Mutating a nanobody against an Ensifer tetratricopeptide repeat protein

The target is a tetratricopeptide repeat protein from Ensifer: MRQVLEKLLQDGKDDALLRFTLGSICLQEADFDTALAHVERAIAFDPDYSAAWKLRGAILLKLGRHQEAIQVWREGRTVAERKGDLQAAKEIGVFLKRLERQCLAANGNE

The starting nanobody, numbered sequentially along its chain, is: QVQLVESGGGLVQVGGSLRLSCVVSGSVSSDAEMGWYRQAPGKRREMVADILLVEFTSYAGSVKGRFTISRDNAKKTSYLQMNNVKPEDTGVYYCRLSDLRDYWGQGTQVTVSS

Every structure and binding effect described here is predicted by computation, not measured.

Does predicted binding rise when the binder takes p.Ser98Glu in CDR3? No, it falls steeply against the starting design, our reference. The backbone of binder Ser98 hydrogen-bonds to target Arg98. Glutamate might seem a natural partner for arginine, but the mutant has no reliable pose, so the cause is unclear.

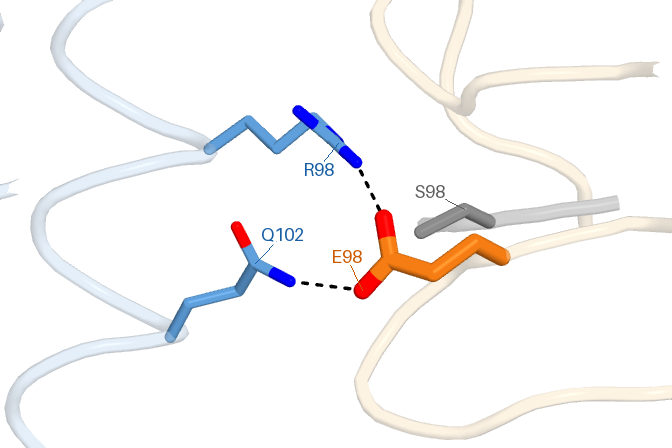
The p.Ser98Glu site, with the old side chain gray, the new one orange, and target Arg98 and Gln102 blue. In every panel, a dashed line is a polar contact in that particular model; some don't hold up in repeat predictions, and the text doesn't count them.

Would you expect p.Leu53Ile, in CDR2, to improve, impair or maintain binding? It likely impairs it severely. The leucine rests against target Trp73 and Phe95, whereas the mutant cannot be placed with confidence. Isoleucine is similarly hydrophobic but branches nearer the backbone, which suggests that shape matters here.

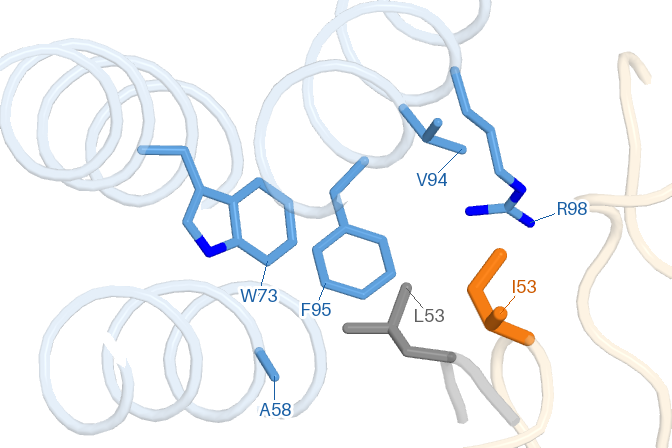
Mutation p.Leu53Ile, with target Ala58, Trp73, Val94, Phe95 and Arg98.

Which way does predicted binding move with p.Phe56Met and p.Thr57Ser in CDR2, plus p.Asp99Val in CDR3? Far downward. Binder Phe56 lies against target Leu27, Lys54, Leu55 and Ala58, binder Thr57 only grazes the surface, and binder Asp99 forms a salt bridge with target Arg98. No convincing complex emerges for the mutant. Losing the ring or the charge could be responsible.

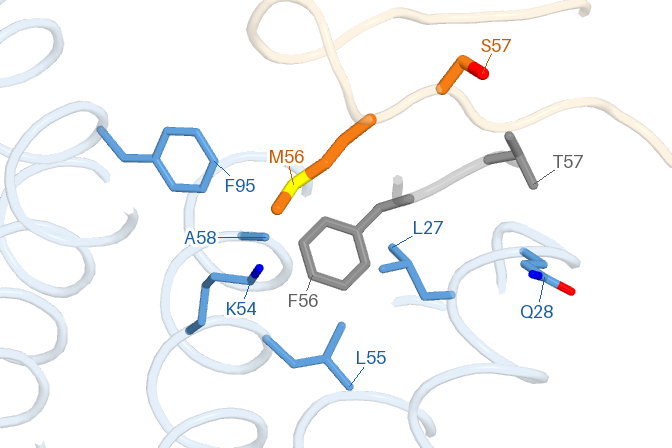
Mutations p.Phe56Met and p.Thr57Ser, with target Leu27, Gln28, Lys54, Leu55, Ala58 and Phe95.

Does modelled binding rise after p.Val54Gly in CDR2? Yes, it rises, and this mutant becomes the reference. Neither valine nor glycine keeps steady contact with the target, but binder Ser58 and the backbone of binder Phe56 gain hydrogen bonds to target Lys62. Glycine's backbone freedom may let the loop settle more comfortably.

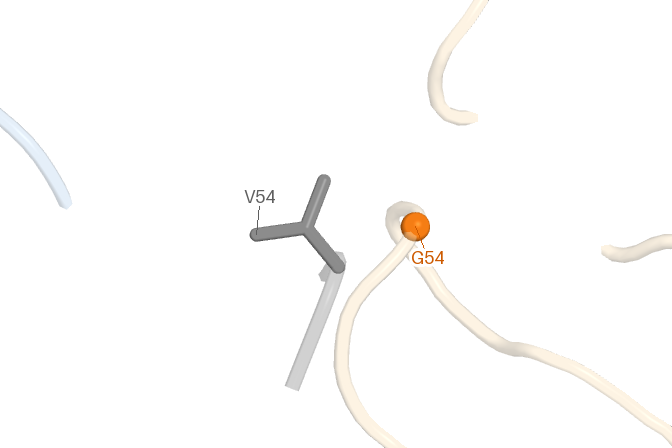
Mutation p.Val54Gly, with no target residue near enough to draw.

With that glycine next door, does p.Leu53Ile improve, impair or maintain binding? Again it likely impairs it severely. Isoleucine still meets target Trp73 and Phe95, but its neighbours shift. Binder Phe56 loses its hold on target Lys62 and Phe95, binder Ser58 leaves target Phe32, and binder Glu55 approaches the like charge of target Glu91. New packing between binder Tyr59 and target Gln28 apparently cannot compensate.

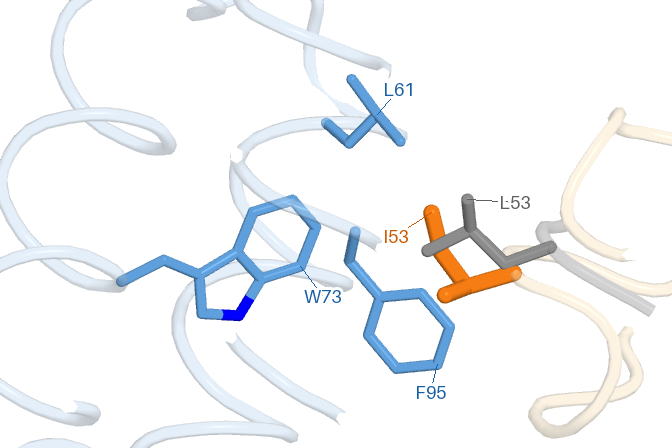
Mutation p.Leu53Ile, with target Leu61, Trp73 and Phe95.

Where does p.Phe56Leu, in CDR2, send computed binding? Sharply downward. In the reference, the phenylalanine spans target Leu27, Lys54, Leu55, Ala58 and Phe95, and its backbone hydrogen-bonds to target Lys62. Leucine yields no dependable pose, perhaps because a smaller, nonaromatic side chain cannot cover this broad patch.

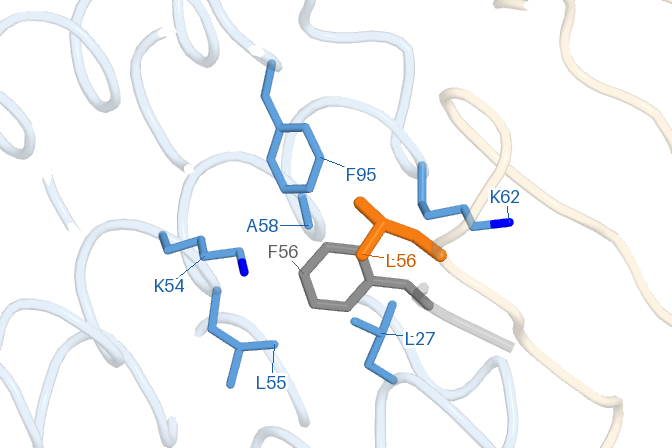
Mutation p.Phe56Leu, with target Leu27, Lys54, Leu55, Ala58, Lys62 and Phe95.

Does predicted binding rise with p.Phe56Trp at the same position? No, it stays about level, and the reference keeps phenylalanine. Tryptophan gives up target Leu55 but preserves the other packing and the backbone hydrogen bond. A flat aromatic face seems to suit this patch, with no evident reward for extra size.

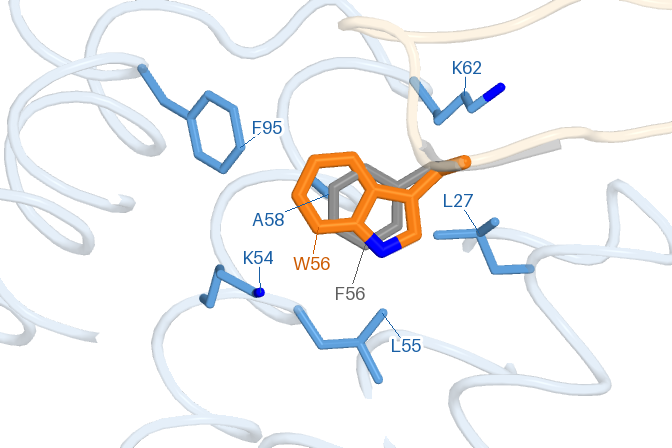
Mutation p.Phe56Trp, with target Leu27, Lys54, Leu55, Ala58, Lys62 and Phe95.

Should p.Phe56Pro improve, impair or maintain binding? It likely impairs it greatly, leaving the binder's placement uncertain. Proline lacks the aromatic face that covers the patch around target Leu27 and Ala58. It also restricts the backbone and removes an amide hydrogen, so both packing and loop shape may suffer.

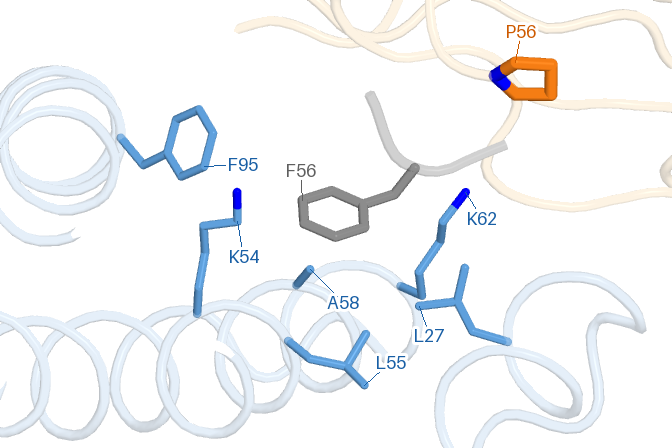
The p.Phe56Pro mutant laid onto the reference pose, with target Leu27, Lys54, Leu55, Ala58, Lys62 and Phe95.

Which direction does modelled binding take with p.Asp50Asn in CDR2? Steeply downward. The aspartate forms a salt bridge with target Lys62, and asparagine makes only a hydrogen bond to it. Since the two side chains are nearly the same size, the negative charge is probably what counts.

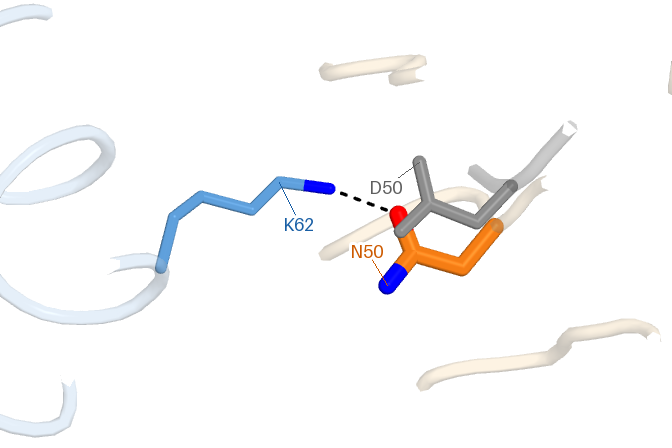
Mutation p.Asp50Asn beside target Lys62.

Does computed binding rise when CDR2 takes p.Leu53Phe, p.Glu55Ile and p.Thr57Ser together? No, it falls. The phenylalanine keeps target Trp73 and Phe95 and adds Leu61, while the serine, like the threonine, only skims the target. The isoleucine gives up a salt bridge with target Lys54 and merely brushes target Phe95. That lost bridge is a plausible cost, though it is not tested alone.

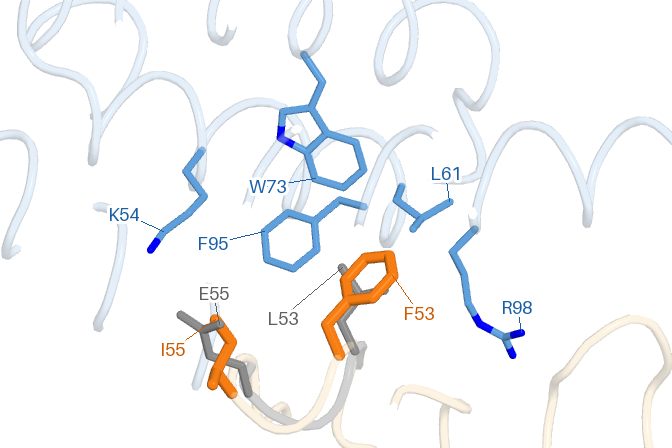
Mutations p.Leu53Phe and p.Glu55Ile, with target Lys54, Leu61, Trp73, Phe95 and Arg98.

Is p.Leu52Trp, in CDR2, likely to improve, impair or maintain binding? It likely improves it, and it joins Gly54 in the reference. The leucine lies against target Ala58, Leu61 and Lys62. Tryptophan keeps Lys62, reaches target Leu27 and Phe32, and hydrogen-bonds to the backbone of target Ala58. Nearby, binder Leu53 picks up target Ala58 and Leu61. Target Lys62 exchanges its hydrogen bonds with binder Phe56 and Ser58 for a salt bridge with binder Glu33. The indole may suit this spot by combining a broad surface with a hydrogen-bond donor.

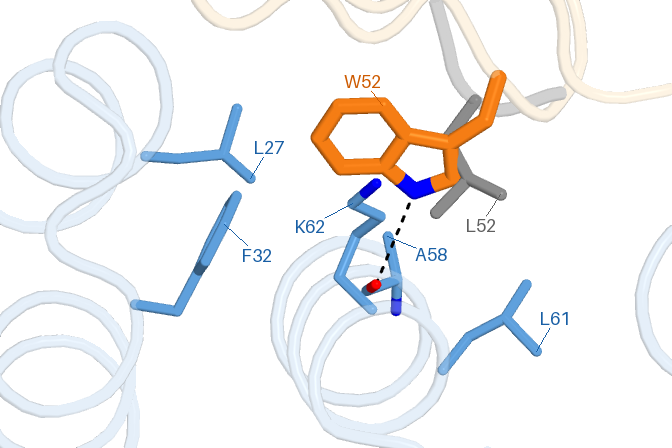
Mutation p.Leu52Trp, with target Leu27, Phe32, Ala58, Leu61 and Lys62.

Which way does predicted binding go with p.Ser30Asp in CDR1? Essentially nowhere, so the serine stays. Neither residue makes lasting contact with the target, and the added charge presumably finds no partner.

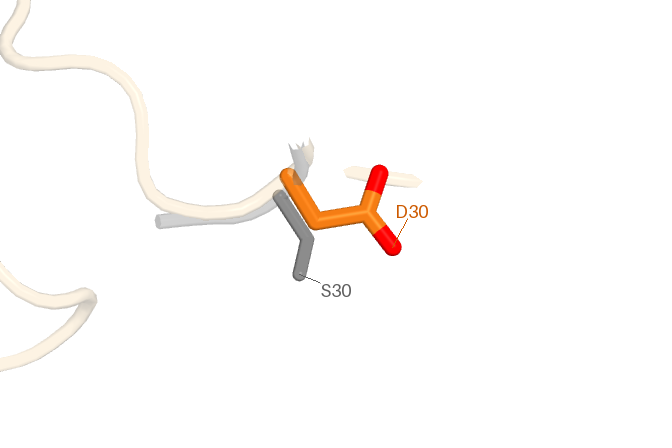
Mutation p.Ser30Asp, with no target residue close enough to show.

Does modelled binding rise after p.Asp31Gln in CDR1, with p.Asp50Glu and p.Glu55Tyr in CDR2? No, it drops a long way. The glutamine stays against target Arg98, adds a backbone hydrogen bond to it and reaches target Phe95. Binder Glu50 keeps the bridge to target Lys62. The tyrosine, however, trades the bridge to target Lys54 for packing against Phe95, and binder Ser58 leaves target Phe32. Losing the Lys54 bridge again accompanies a decline, but any of these mutations could contribute.

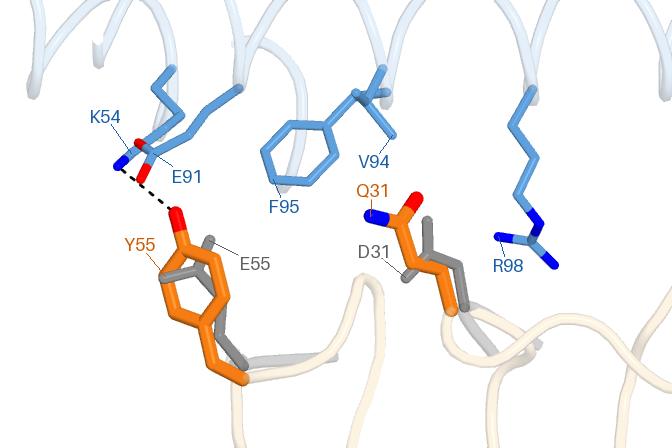
Mutations p.Asp31Gln and p.Glu55Tyr, with target Lys54, Glu91, Val94, Phe95 and Arg98.

Would p.Leu100Phe, in CDR3, improve, impair or maintain binding? It likely maintains it, and the reference is unchanged. Leucine lightly brushes target Gln102 and Ala105, while phenylalanine settles against Ala105. So small a patch may offer a ring little to gain.

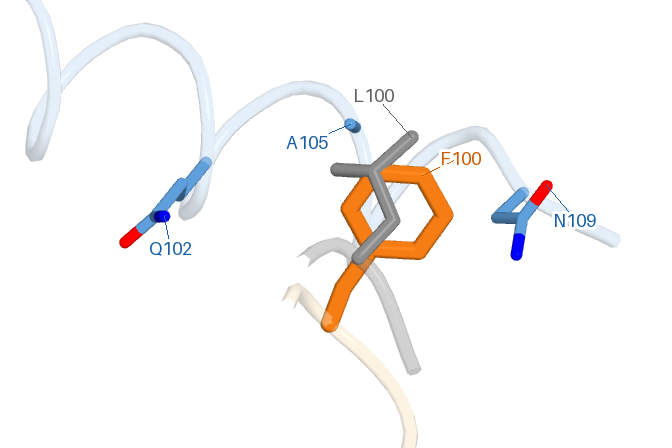
Mutation p.Leu100Phe, with target Gln102, Ala105 and Asn109.

Where does computed binding move with p.Glu33Asp in CDR1, p.Thr57Lys in CDR2 and p.Ser98Glu in CDR3? Upward, and all three enter the reference. The shorter acid at binder position 33 switches its salt bridge from target Lys62 to target Arg98. Binder Asp31 now meets that arginine through a backbone hydrogen bond instead of packing, and binder Ser58 loses target Phe32. Binder position 57 still only grazes the target, and position 98 has no steady contact before or after. The new bridge may help, but the credit cannot be assigned. Notice that p.Ser98Glu, so damaging alone in the starting design, is accommodated in this setting.

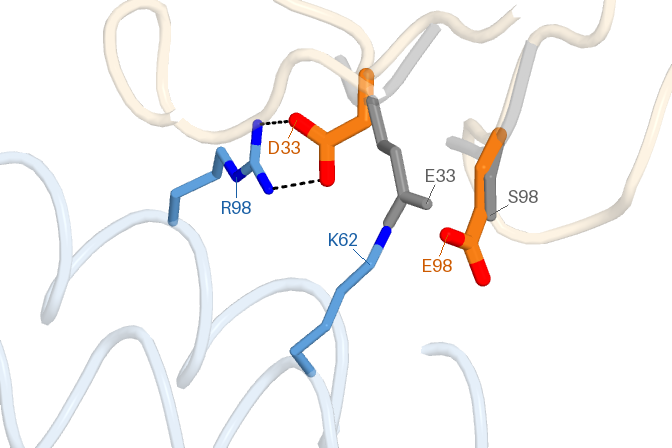
Mutations p.Glu33Asp and p.Ser98Glu, with target Lys62 and Arg98.

Does predicted binding rise after p.Leu53Trp in CDR2? No, it falls heavily. The leucine nestles among target Ala58, Leu61, Trp73 and Phe95. Tryptophan leaves Ala58 and extends to target Arg98 and Leu99. Meanwhile binder Trp52 shifts from target Phe32 to Ala58, and binder Ser58 loses target Ala30. The added bulk appears to displace the rest of the loop.

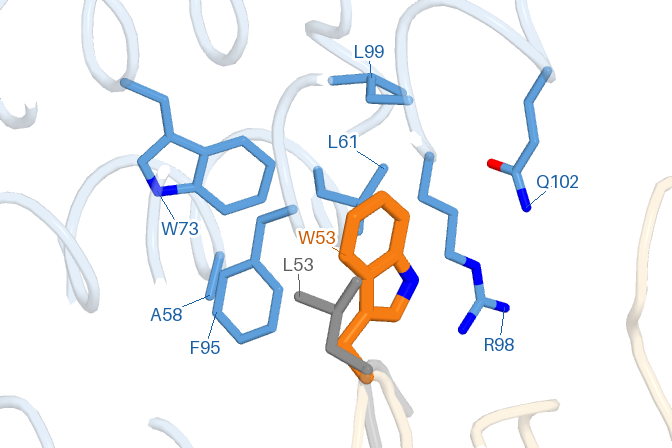
Mutation p.Leu53Trp, with target residues including Ala58, Leu61, Trp73, Phe95, Arg98 and Leu99.

Do you expect p.Leu100Met, in CDR3, to improve, impair or maintain binding? It likely maintains it, and leucine is retained. The leucine currently leans on target Gln102, whereas methionine meets target Arg101 and Ala105. One modest contact on this helix seems about as useful as another.

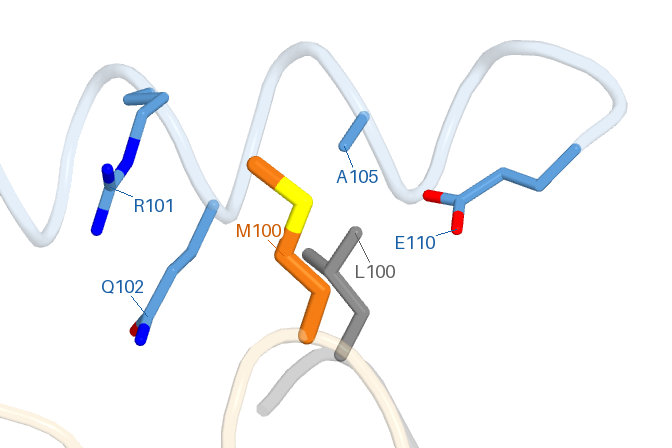
Mutation p.Leu100Met, with target Arg101, Gln102, Ala105 and Glu110.

Which way does modelled binding move with p.Asp31Tyr in CDR1, p.Ser58Gly in CDR2 and p.Leu100Phe in CDR3? Far downward. The tyrosine keeps the backbone hydrogen bond to target Arg98 and adds packing against target Val94 and Phe95. Glycine, though, loses serine's hydrogen bond to the backbone of target Leu27 and its contact with target Ala30. The phenylalanine leaves target Gln102 and scarcely reaches Arg101, and binder Trp52 slips off target Phe32. The missing serine is a reasonable suspect, although nothing isolates it.

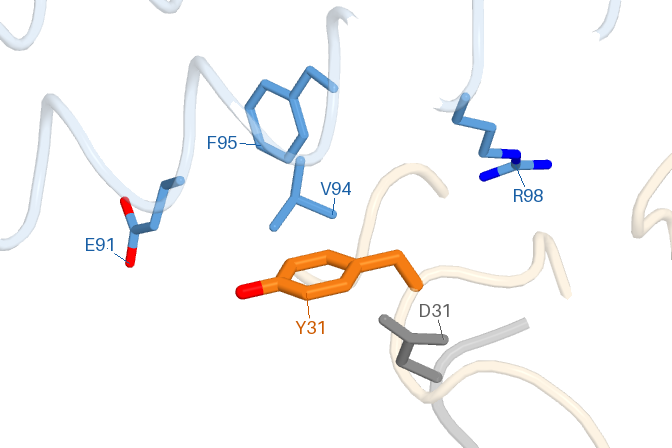
Mutation p.Asp31Tyr, with the old binder laid onto the new pose, beside target Glu91, Val94, Phe95 and Arg98.

Does computed binding rise after p.Asp33Leu in CDR1, with p.Asp50Glu and p.Ser58Tyr in CDR2? No, it falls sharply, and the binder docks differently. The leucine touches target Arg98 without the former salt bridge. The glutamate pairs with target Arg101 and Gln102 in place of Lys62, and binder position 58 moves from target Leu27 and Ala30 to Gln102, Ala105 and Ala106. Together these changes probably disturb too many of the polar contacts that set the original orientation.

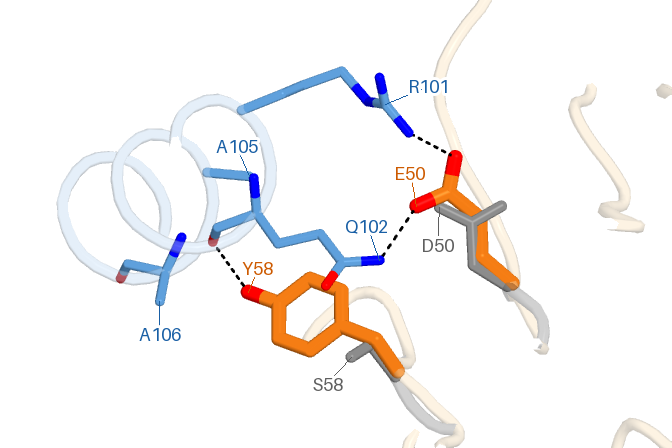
Mutations p.Ser58Tyr and p.Asp50Glu, with the old binder laid onto the new pose, beside target Arg101, Gln102, Ala105 and Ala106.

The best design overall carries p.Glu33Asp, p.Leu52Trp, p.Val54Gly, p.Thr57Lys and p.Ser98Glu. It is predicted to bind far better than the start, with a confidently modelled interface.

Its sequence is: QVQLVESGGGLVQVGGSLRLSCVVSGSVSSDADMGWYRQAPGKRREMVADIWLGEFKSYAGSVKGRFTISRDNAKKTSYLQMNNVKPEDTGVYYCRLEDLRDYWGQGTQVTVSS

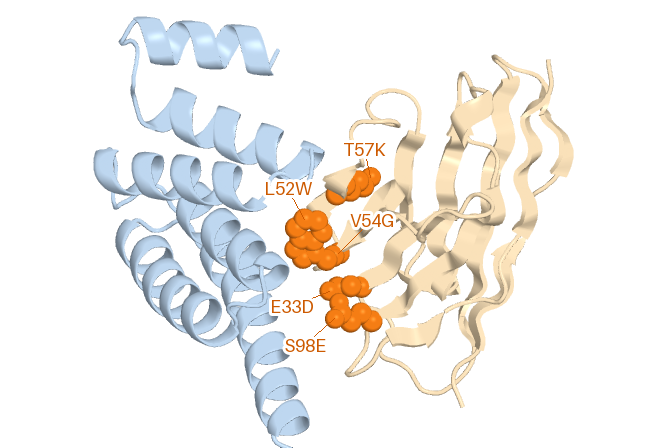
The whole final complex, with the target pale blue, the binder pale orange, and side chains that differ from the start as orange spheres.

So what does this target want from a binder? The predictions favor a hydrophobic CDR2 core laid across its helices. On the binder, that means tryptophan at 52 reaching target Leu27 and Phe32, leucine at 53 against target Trp73 and Phe95, and phenylalanine or tryptophan at 56. Glycine at 54 helps without a steady contact of its own.

Around that core, they favor acids facing the target's basic residues. The clearest case is binder Asp50 with target Lys62. Binder Glu55 with target Lys54 and binder Asp33 with target Arg98 are supported only by combined mutations, as is the bond from binder Ser58 to the backbone of target Leu27. Binder Tyr59 pairs backbone to backbone with target Gln28, and the binder's framework Lys64 bridges to target Glu29, though neither is varied here.

The predictions argue against isoleucine or tryptophan at binder position 53, a nonaromatic residue at 56, and neutralizing 50, while the changes tried alone at 30 and 100 make little difference. They also discourage adding contacts at one position at the cost of those its neighbours already make.